# Substitutions in a minibinder against an Anaerolineae nucleotidyltransferase family protein

The target was a nucleotidyltransferase family protein from an Anaerolineae bacterium.

Target sequence: MATLNITLFPQNREHFARLLAFGQDVLDVCSDLKIMPILNASLAVFVYTQNREMVVNDIDMLIPEANFSKLGDALAKHGMQVELKPYHVLRVLRDDLKIDFDSQDYWPPVWGISLSETHIITLFGKFQVKIMALHDLICTYQVGALQDANRSADYQTKLKALERVQGPPE

Starting minibinder sequence: MSERERRLREEVLAEARRLRREKGLSWGRALNRILKESTDPEERKVIKHLAGWFAKMNPDDIDVEFYYDEDGEQNFEDR

Backbone model:
């Protein structure tokens, strides 16, 4: 399988460029610790759909919860604001930028999935992450649409775009 | 997700929406009320997962504090 190398920007180009720079700094720390996160949520949707009309404000990634403490400590030593949320998220903040590390142990059951085998991608010629399998990502948006009526339109829009990429059911 | 788990999620969500509509409760408080009356381990697990989901996705409308009980299980209480 070829590694994807995505170079297109979403609609919020200026904010996204700053988000990528922040993400690179965070992923450099992950790399030093031998942690390879799994990309999910809107950035993963952007990777699969390459829809330049999307707005991507945050980065969301999965890591084993056992890594939260050492990653959080390392990120704090690099001057980042780190918040351990009681809903199994390690939140990393810098200025108006946010990166969430969702617990790989907690969140898949919340979304009603078992993580499928993932693969490595390279984003913007700079950093390597794993990415959630397309069918798993689709399932997370199906569950989100069921659970949150206030966000259902947004979830359905993303779900339709992902299903277009997936094509007919296997 | 199993058909039973899907049905439980739908039932819990329907009851939580009813409590929010009729009693003006936050998501967290509605889910906690359902949790306090639940004896089915699978239903309790579903309620806790939904609470976590809403805490992340709707933090201004959650109004509970999460904690770990004596057995290491995540729980939550009205604020």

All structures and outcomes described here were predicted computationally, and none was measured in an experiment.

## 1. Leucine in place of Arg17

Leucine in place of the binder's Arg17 was predicted to be strongly deleterious, and the starting design remained the template, the leading design against which a mutant was compared. From helix 1, arginine had hydrogen-bonded to the backbone of target Leu146. Leucine's side chain cannot donate such a bond, which may explain why the mutant could not be placed reliably on the target.

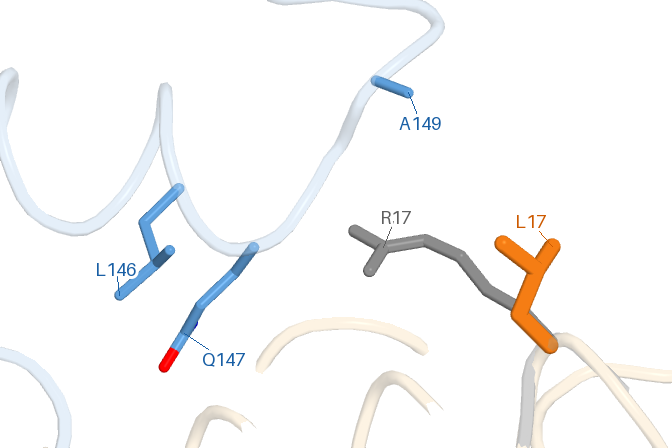
Leucine (orange) in place of Arg17 (gray), overlaid on the template's pose near target Leu146, Gln147 and Ala149 (blue). Only one of the repeated predictions is pictured each time, with dashes for its possible hydrogen bonds; the text follows the consensus of the predictions, so the two can differ.

## 2. Tyrosine in place of Asn58

With tyrosine in place of Asn58, in the loop after helix 3, the mutant came out far ahead in the prediction and became the template. Like asparagine, tyrosine hydrogen-bonded to target Asp148, but it also lay against that residue, suggesting a benefit from pairing a donor with a broad ring. Elsewhere, binder Arg17 gained a hydrogen bond to the target's Gln147 backbone, while binder His49 lost contact with target Tyr106.

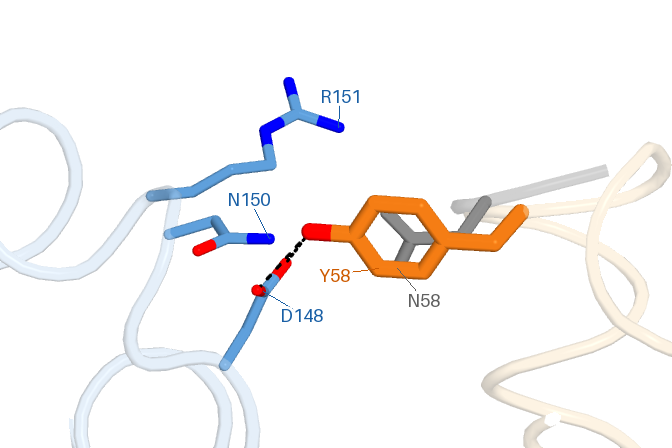
Tyrosine in place of Asn58, with target Asp148, Asn150 and Arg151.

## 3. Leucine in place of Arg9

Leucine in place of Arg9, in helix 1, was expected to hurt severely. Arginine had hydrogen-bonded to target Gln147 and to the backbone of target Pro109 and Val110. A shorter, nonpolar side chain could not bridge these loop-adjacent surfaces in the same way, and the modelled complex became uncertain, probably for that reason.

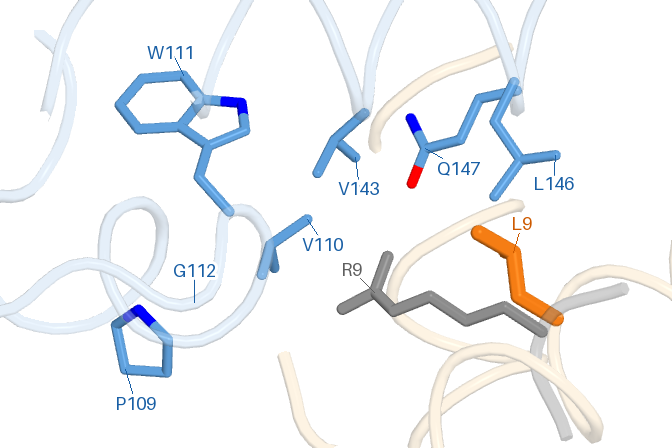
Leucine in place of Arg9, with target Pro109, Val110 and Gln147.

## 4. Tryptophan in place of Leu13 and arginine in place of Tyr58

Tryptophan in place of Leu13, combined with arginine in place of Tyr58, came out far behind in the prediction, without a dependable binding mode. Leu13, in helix 1, had rested against target Gln147, and Tyr58 had engaged target Asp148. Tryptophan may have crowded the interface, or arginine, despite its complementary charge, may have replaced the ring poorly. The effects could not be separated.

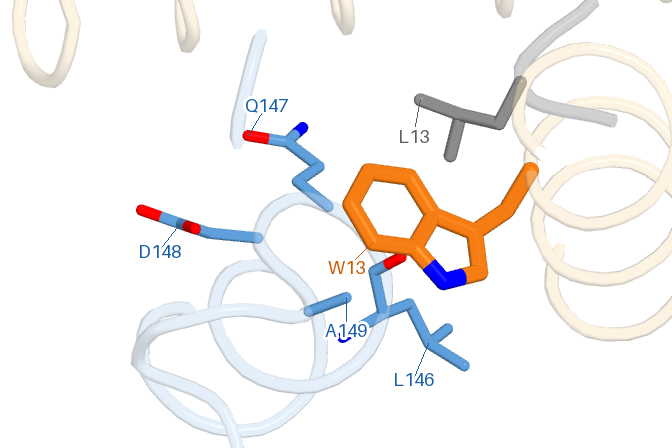
Tryptophan in place of Leu13, with target Leu146, Gln147 and Asp148.

## 5. Isoleucine in place of Met1

Isoleucine in place of the N-terminal Met1 was predicted to be deleterious. Methionine had lain against target Gly112 and shared a backbone-to-backbone hydrogen bond with it. Isoleucine lacked that bond and only grazed target Gly112, Cys139 and Val143. Its branching close to the main chain may have prevented the approach that flexible methionine allowed.

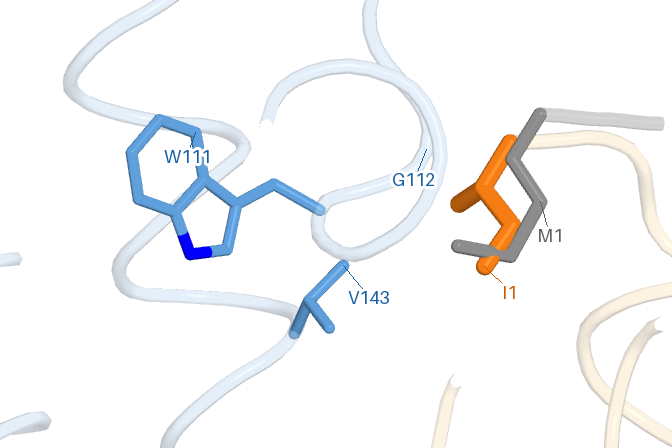
Isoleucine in place of Met1, with target Trp111, Gly112 and Val143.

## 6. Tyrosine in place of Glu5

Tyrosine in place of Glu5, in helix 1, was expected to hurt considerably. Glutamate had only brushed target Pro109 and Gly112, and tyrosine merely brushed Pro109. However, binder Met1 lost its hydrogen bond to Gly112, and binder Arg9 lost its bonds to the target's Pro109 and Val110 backbone. The bulky ring appeared to disturb its neighbors while contributing little itself.

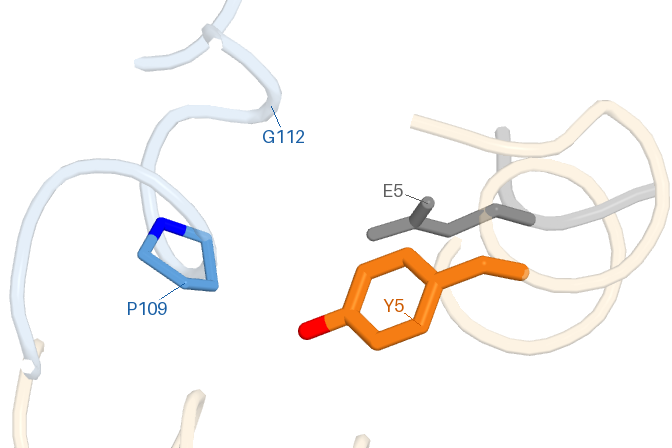
Tyrosine in place of Glu5, with target Pro109 and Gly112.

## 7. Threonine in place of Glu10 and methionine in place of Ala55

A mutant with threonine in place of Glu10 and methionine in place of Ala55 fell far behind in the prediction, and its position on the target was unresolved. Glu10, in helix 1, had contacted target Leu146, and Ala55, in helix 3, had contacted target Tyr87. Threonine is shorter and less suited to helices, whereas methionine needs more room than alanine. Either could have been responsible.

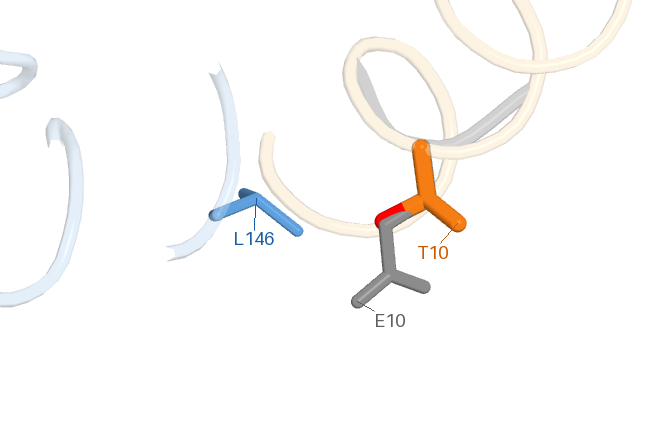
Threonine in place of Glu10, overlaid on the template's pose beside target Leu146.

## 8. Asparagine in place of Gln74

Asparagine in place of Gln74, on strand 2, was predicted to be highly deleterious, leaving no reliable arrangement of the complex. Glutamine had hydrogen-bonded to the target's Pro86 backbone and to target His88, against which it also rested. Asparagine carries the same amide on a side chain one methylene shorter, so reach was probably the limitation.

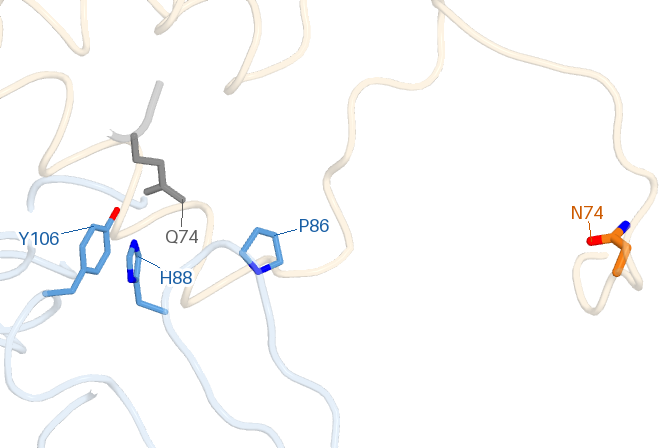
Asparagine in place of Gln74, overlaid on the template's pose with target Pro86, His88 and Tyr106.

## 9. Lysine in place of Glu5 and arginine in place of Ala55

Together, lysine in place of Glu5 and arginine in place of Ala55 were expected to hurt greatly, and the binder's placement was uncertain. Lysine reversed the charge near target Pro109 and Gly112, while arginine put a long side chain where a methyl group had met target Tyr87. Crowding at binder position 55 would also fit the methionine mutant, but neither mutant isolated that position.

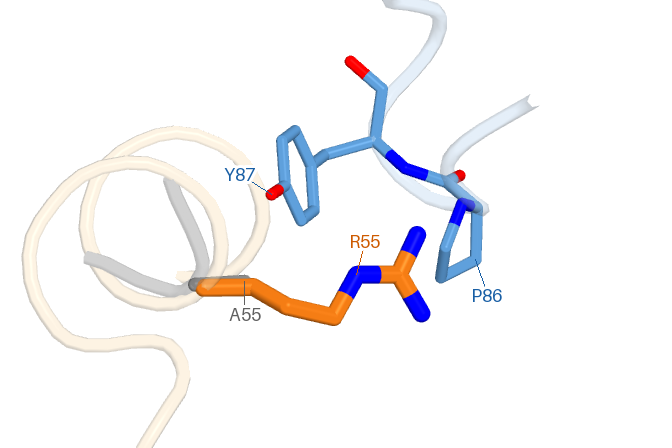
Arginine in place of Ala55, overlaid on the template's pose with target Pro86 and Tyr87.

## 10. Aspartate in place of Glu5

Aspartate in place of Glu5 was predicted to be neutral and was not carried forward. It made only glancing contact with target Gly112, where glutamate had skimmed both Gly112 and Pro109. Alongside the tyrosine and lysine mutants, this suggested that a modestly sized acid suited the position, with its exact length mattering little.

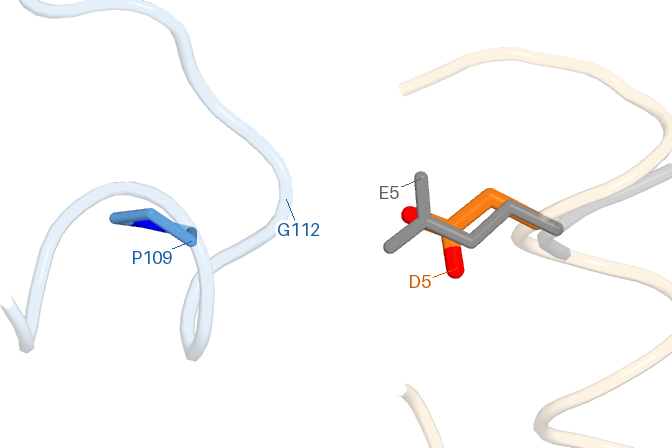
Aspartate in place of Glu5, with target Pro109 and Gly112.

## 11. Phenylalanine in place of Leu13 and arginine in place of His49

Phenylalanine in place of Leu13, paired with arginine in place of His49, came out far behind in the prediction and gave no trustworthy docking. Leu13 had contacted target Gln147, while His49, in helix 3, had lain against target Pro109 and Val110. Phenylalanine, like tryptophan earlier, may have been too bulky, but exchanging histidine's compact ring for a long, charged chain was an equally plausible cause.

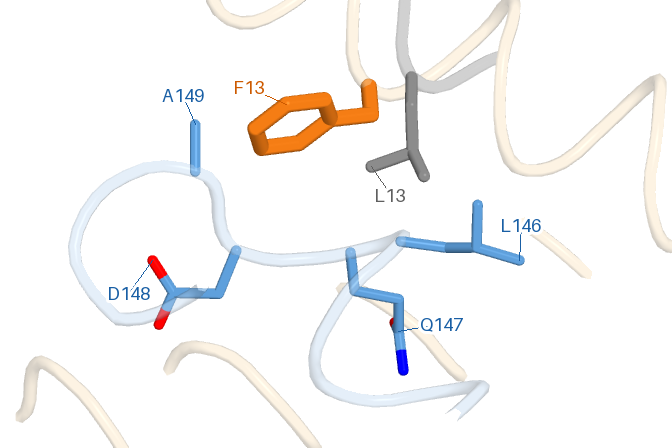
Phenylalanine in place of Leu13, with target Leu146, Gln147 and Asp148.

## 12. Tryptophan in place of both His49 and Lys56

Tryptophan in place of both His49 and Lys56 was predicted to be severely deleterious, with the binding geometry left in doubt. From helix 3, lysine had run alongside target Tyr87, Val89 and Trp107 and formed salt bridges with target Asp100 and Asp102. Losing its charge probably left those acids without a partner, although added bulk at binder position 49, beside target Pro109 and Val110, could also have contributed.

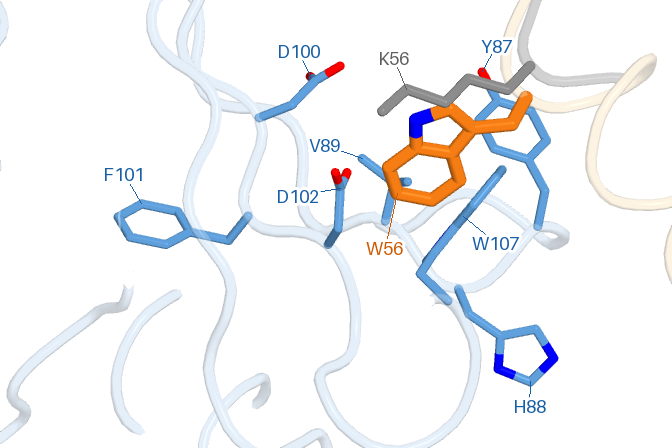
Tryptophan in place of Lys56, overlaid on the template's pose with target Tyr87, Val89, Asp100, Asp102 and Trp107.

## 13. Histidine in place of Glu10

Histidine in place of Glu10 was expected to hurt substantially, and no well-defined complex emerged. Glutamate's only steady contact with the target had been against Leu146, which did not readily explain so large an effect. Its charge or flexibility may have supported helix 1.

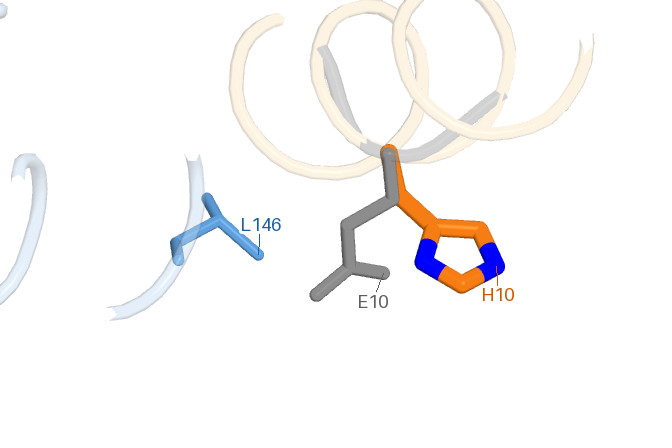
Histidine in place of Glu10, overlaid on the template's pose beside target Leu146.

## 14. Tryptophan in place of Arg6 and glutamate in place of Lys23

Tryptophan in place of Arg6, together with glutamate in place of Lys23, was expected to help, and this mutant became the template. Neither original helix 1 residue had touched the target consistently. Tryptophan now covered target Gln142 and Leu146, while glutamate remained without a steady partner. Burial of the large ring was the likelier source of the gain, although it was not tested alone.

In helix 3, binder His49 gained a hydrogen bond to the target's Pro109 backbone, and binder Trp53 and Phe54 settled against target Gln147. Contacts were lost between binder Trp53 and target Tyr155, and between binder Phe66 and target Pro86.

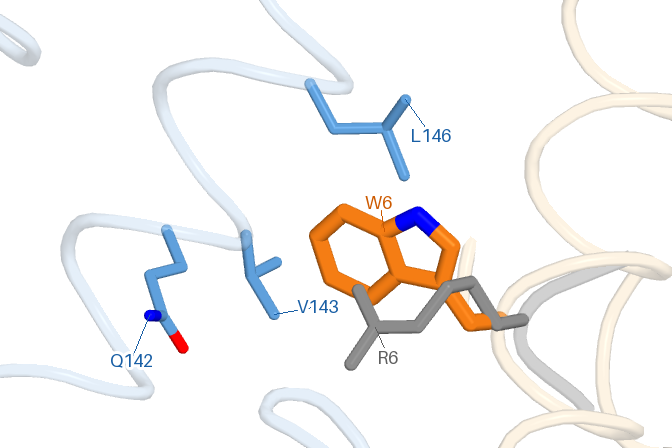
Tryptophan in place of Arg6, with target Gln142, Val143 and Leu146.

## 15. Valine in place of Glu10

With valine in place of Glu10, the mutant came out far behind in the prediction and could not be positioned with confidence. A hydrophobic residue thus failed to replace glutamate beside target Leu146. Threonine, histidine and valine all lack glutamate's negative charge and favor helices less, but the contacts did not show whether either property mattered.

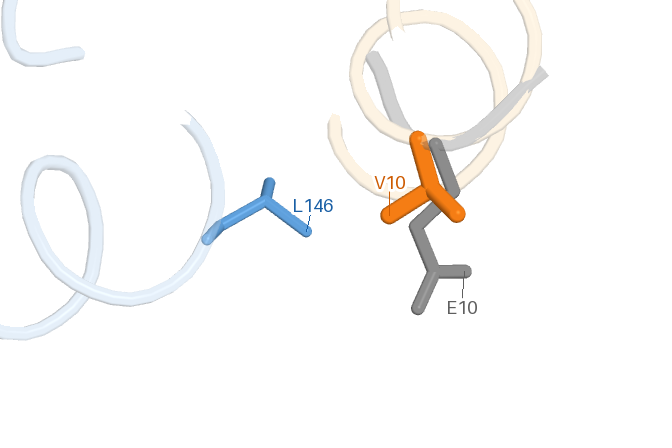
Valine in place of Glu10, overlaid on the template's pose beside target Leu146.

## 16. Valine in place of Gly52

Valine in place of Gly52, in helix 3, was predicted to be beneficial and was adopted into the template. Glycine had scarcely reached target Tyr87, Tyr106 and Trp107, whereas valine nestled against these and target His88, apparently filling a gap lined with aromatic rings. Binder His49 and Phe66 regained contact with target Tyr106 and Pro86, respectively, and binder Lys56 added a salt bridge to target Asp60.

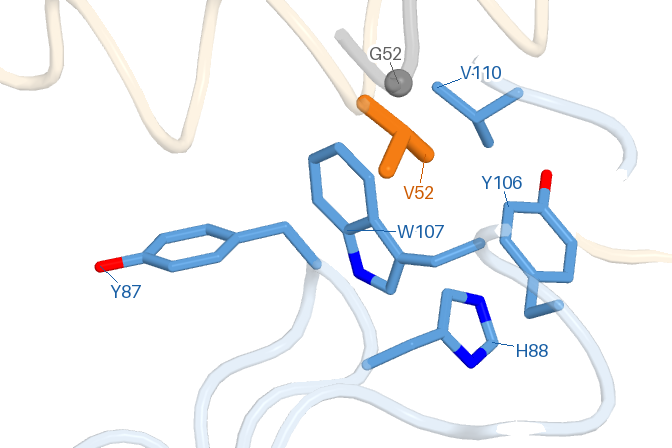
Valine in place of Gly52, with target Tyr87, His88, Tyr106 and Trp107.

## 17. Arginine in place of Lys45

Arginine in place of Lys45, in helix 3, came out about level in the prediction, so the template was retained. Neither side chain made lasting contact with the target, and preserving the positive charge presumably left the binder's surface much the same.

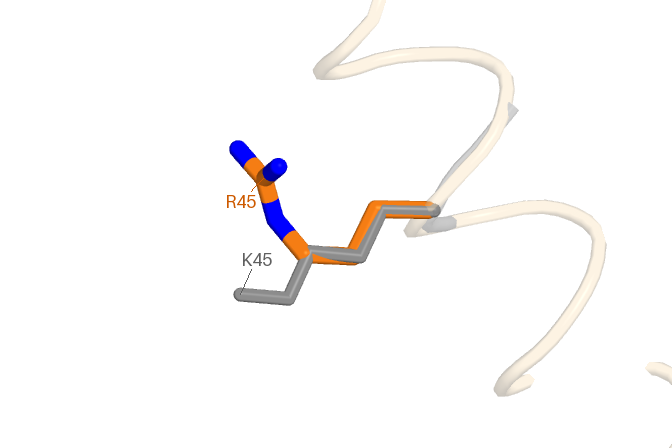
Arginine in place of Lys45, with no target residue near enough to be shown.

## Final design and the target's preferences

The best design was mutant 16, which carried Trp6, Glu23, Val52 and Tyr58. It came out far ahead of the starting design in the prediction, with a confidently modelled interface.

Final sequence: MSEREWRLREEVLAEARRLRREEGLSWGRALNRILKESTDPEERKVIKHLAVWFAKMYPDDIDVEFYYDEDGEQNFEDR

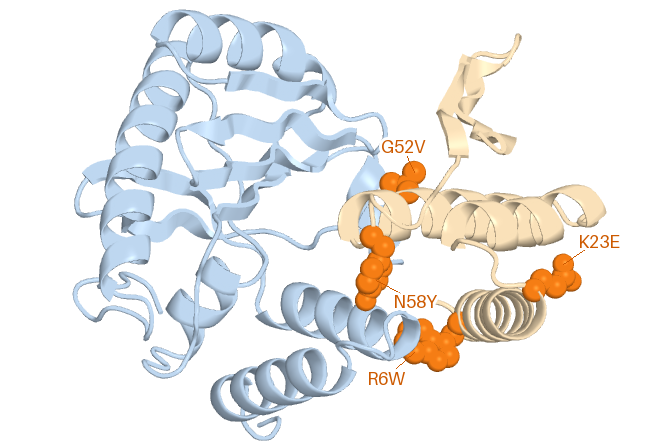
The complete final complex, with the target in pale blue, the binder in pale orange and the substituted side chains as orange spheres.

The predictions favored long hydrogen-bonding side chains at the binder's anchor points: Arg9 at target Pro109, Val110 and Gln147, Arg17 at the target's Leu146 and Gln147 backbone, and Gln74 at target Pro86 and His88. Binder Met1 was preferred beside target Gly112. Binder Lys56 supplied a positive charge for target Asp60, Asp100 and Asp102, and binder Trp53 lay against target Trp107, Val110, Gln147 and Asp148, although neither was varied alone.

They also favored added surface where space was available: a small hydrophobic residue at binder position 52 among the target's aromatic rings, a hydrogen-bonding ring at 58 against target Asp148, and probably a large aromatic at 6 over target Gln142, Val143 and Leu146.

The predictions argued against shortening the polar anchors or making them nonpolar, branching at binder position 1, placing a bulky ring rather than an acid at 5, and replacing Glu10. Larger side chains at binder Leu13, His49 and Ala55 also appeared unfavorable, though that evidence came only from double mutants.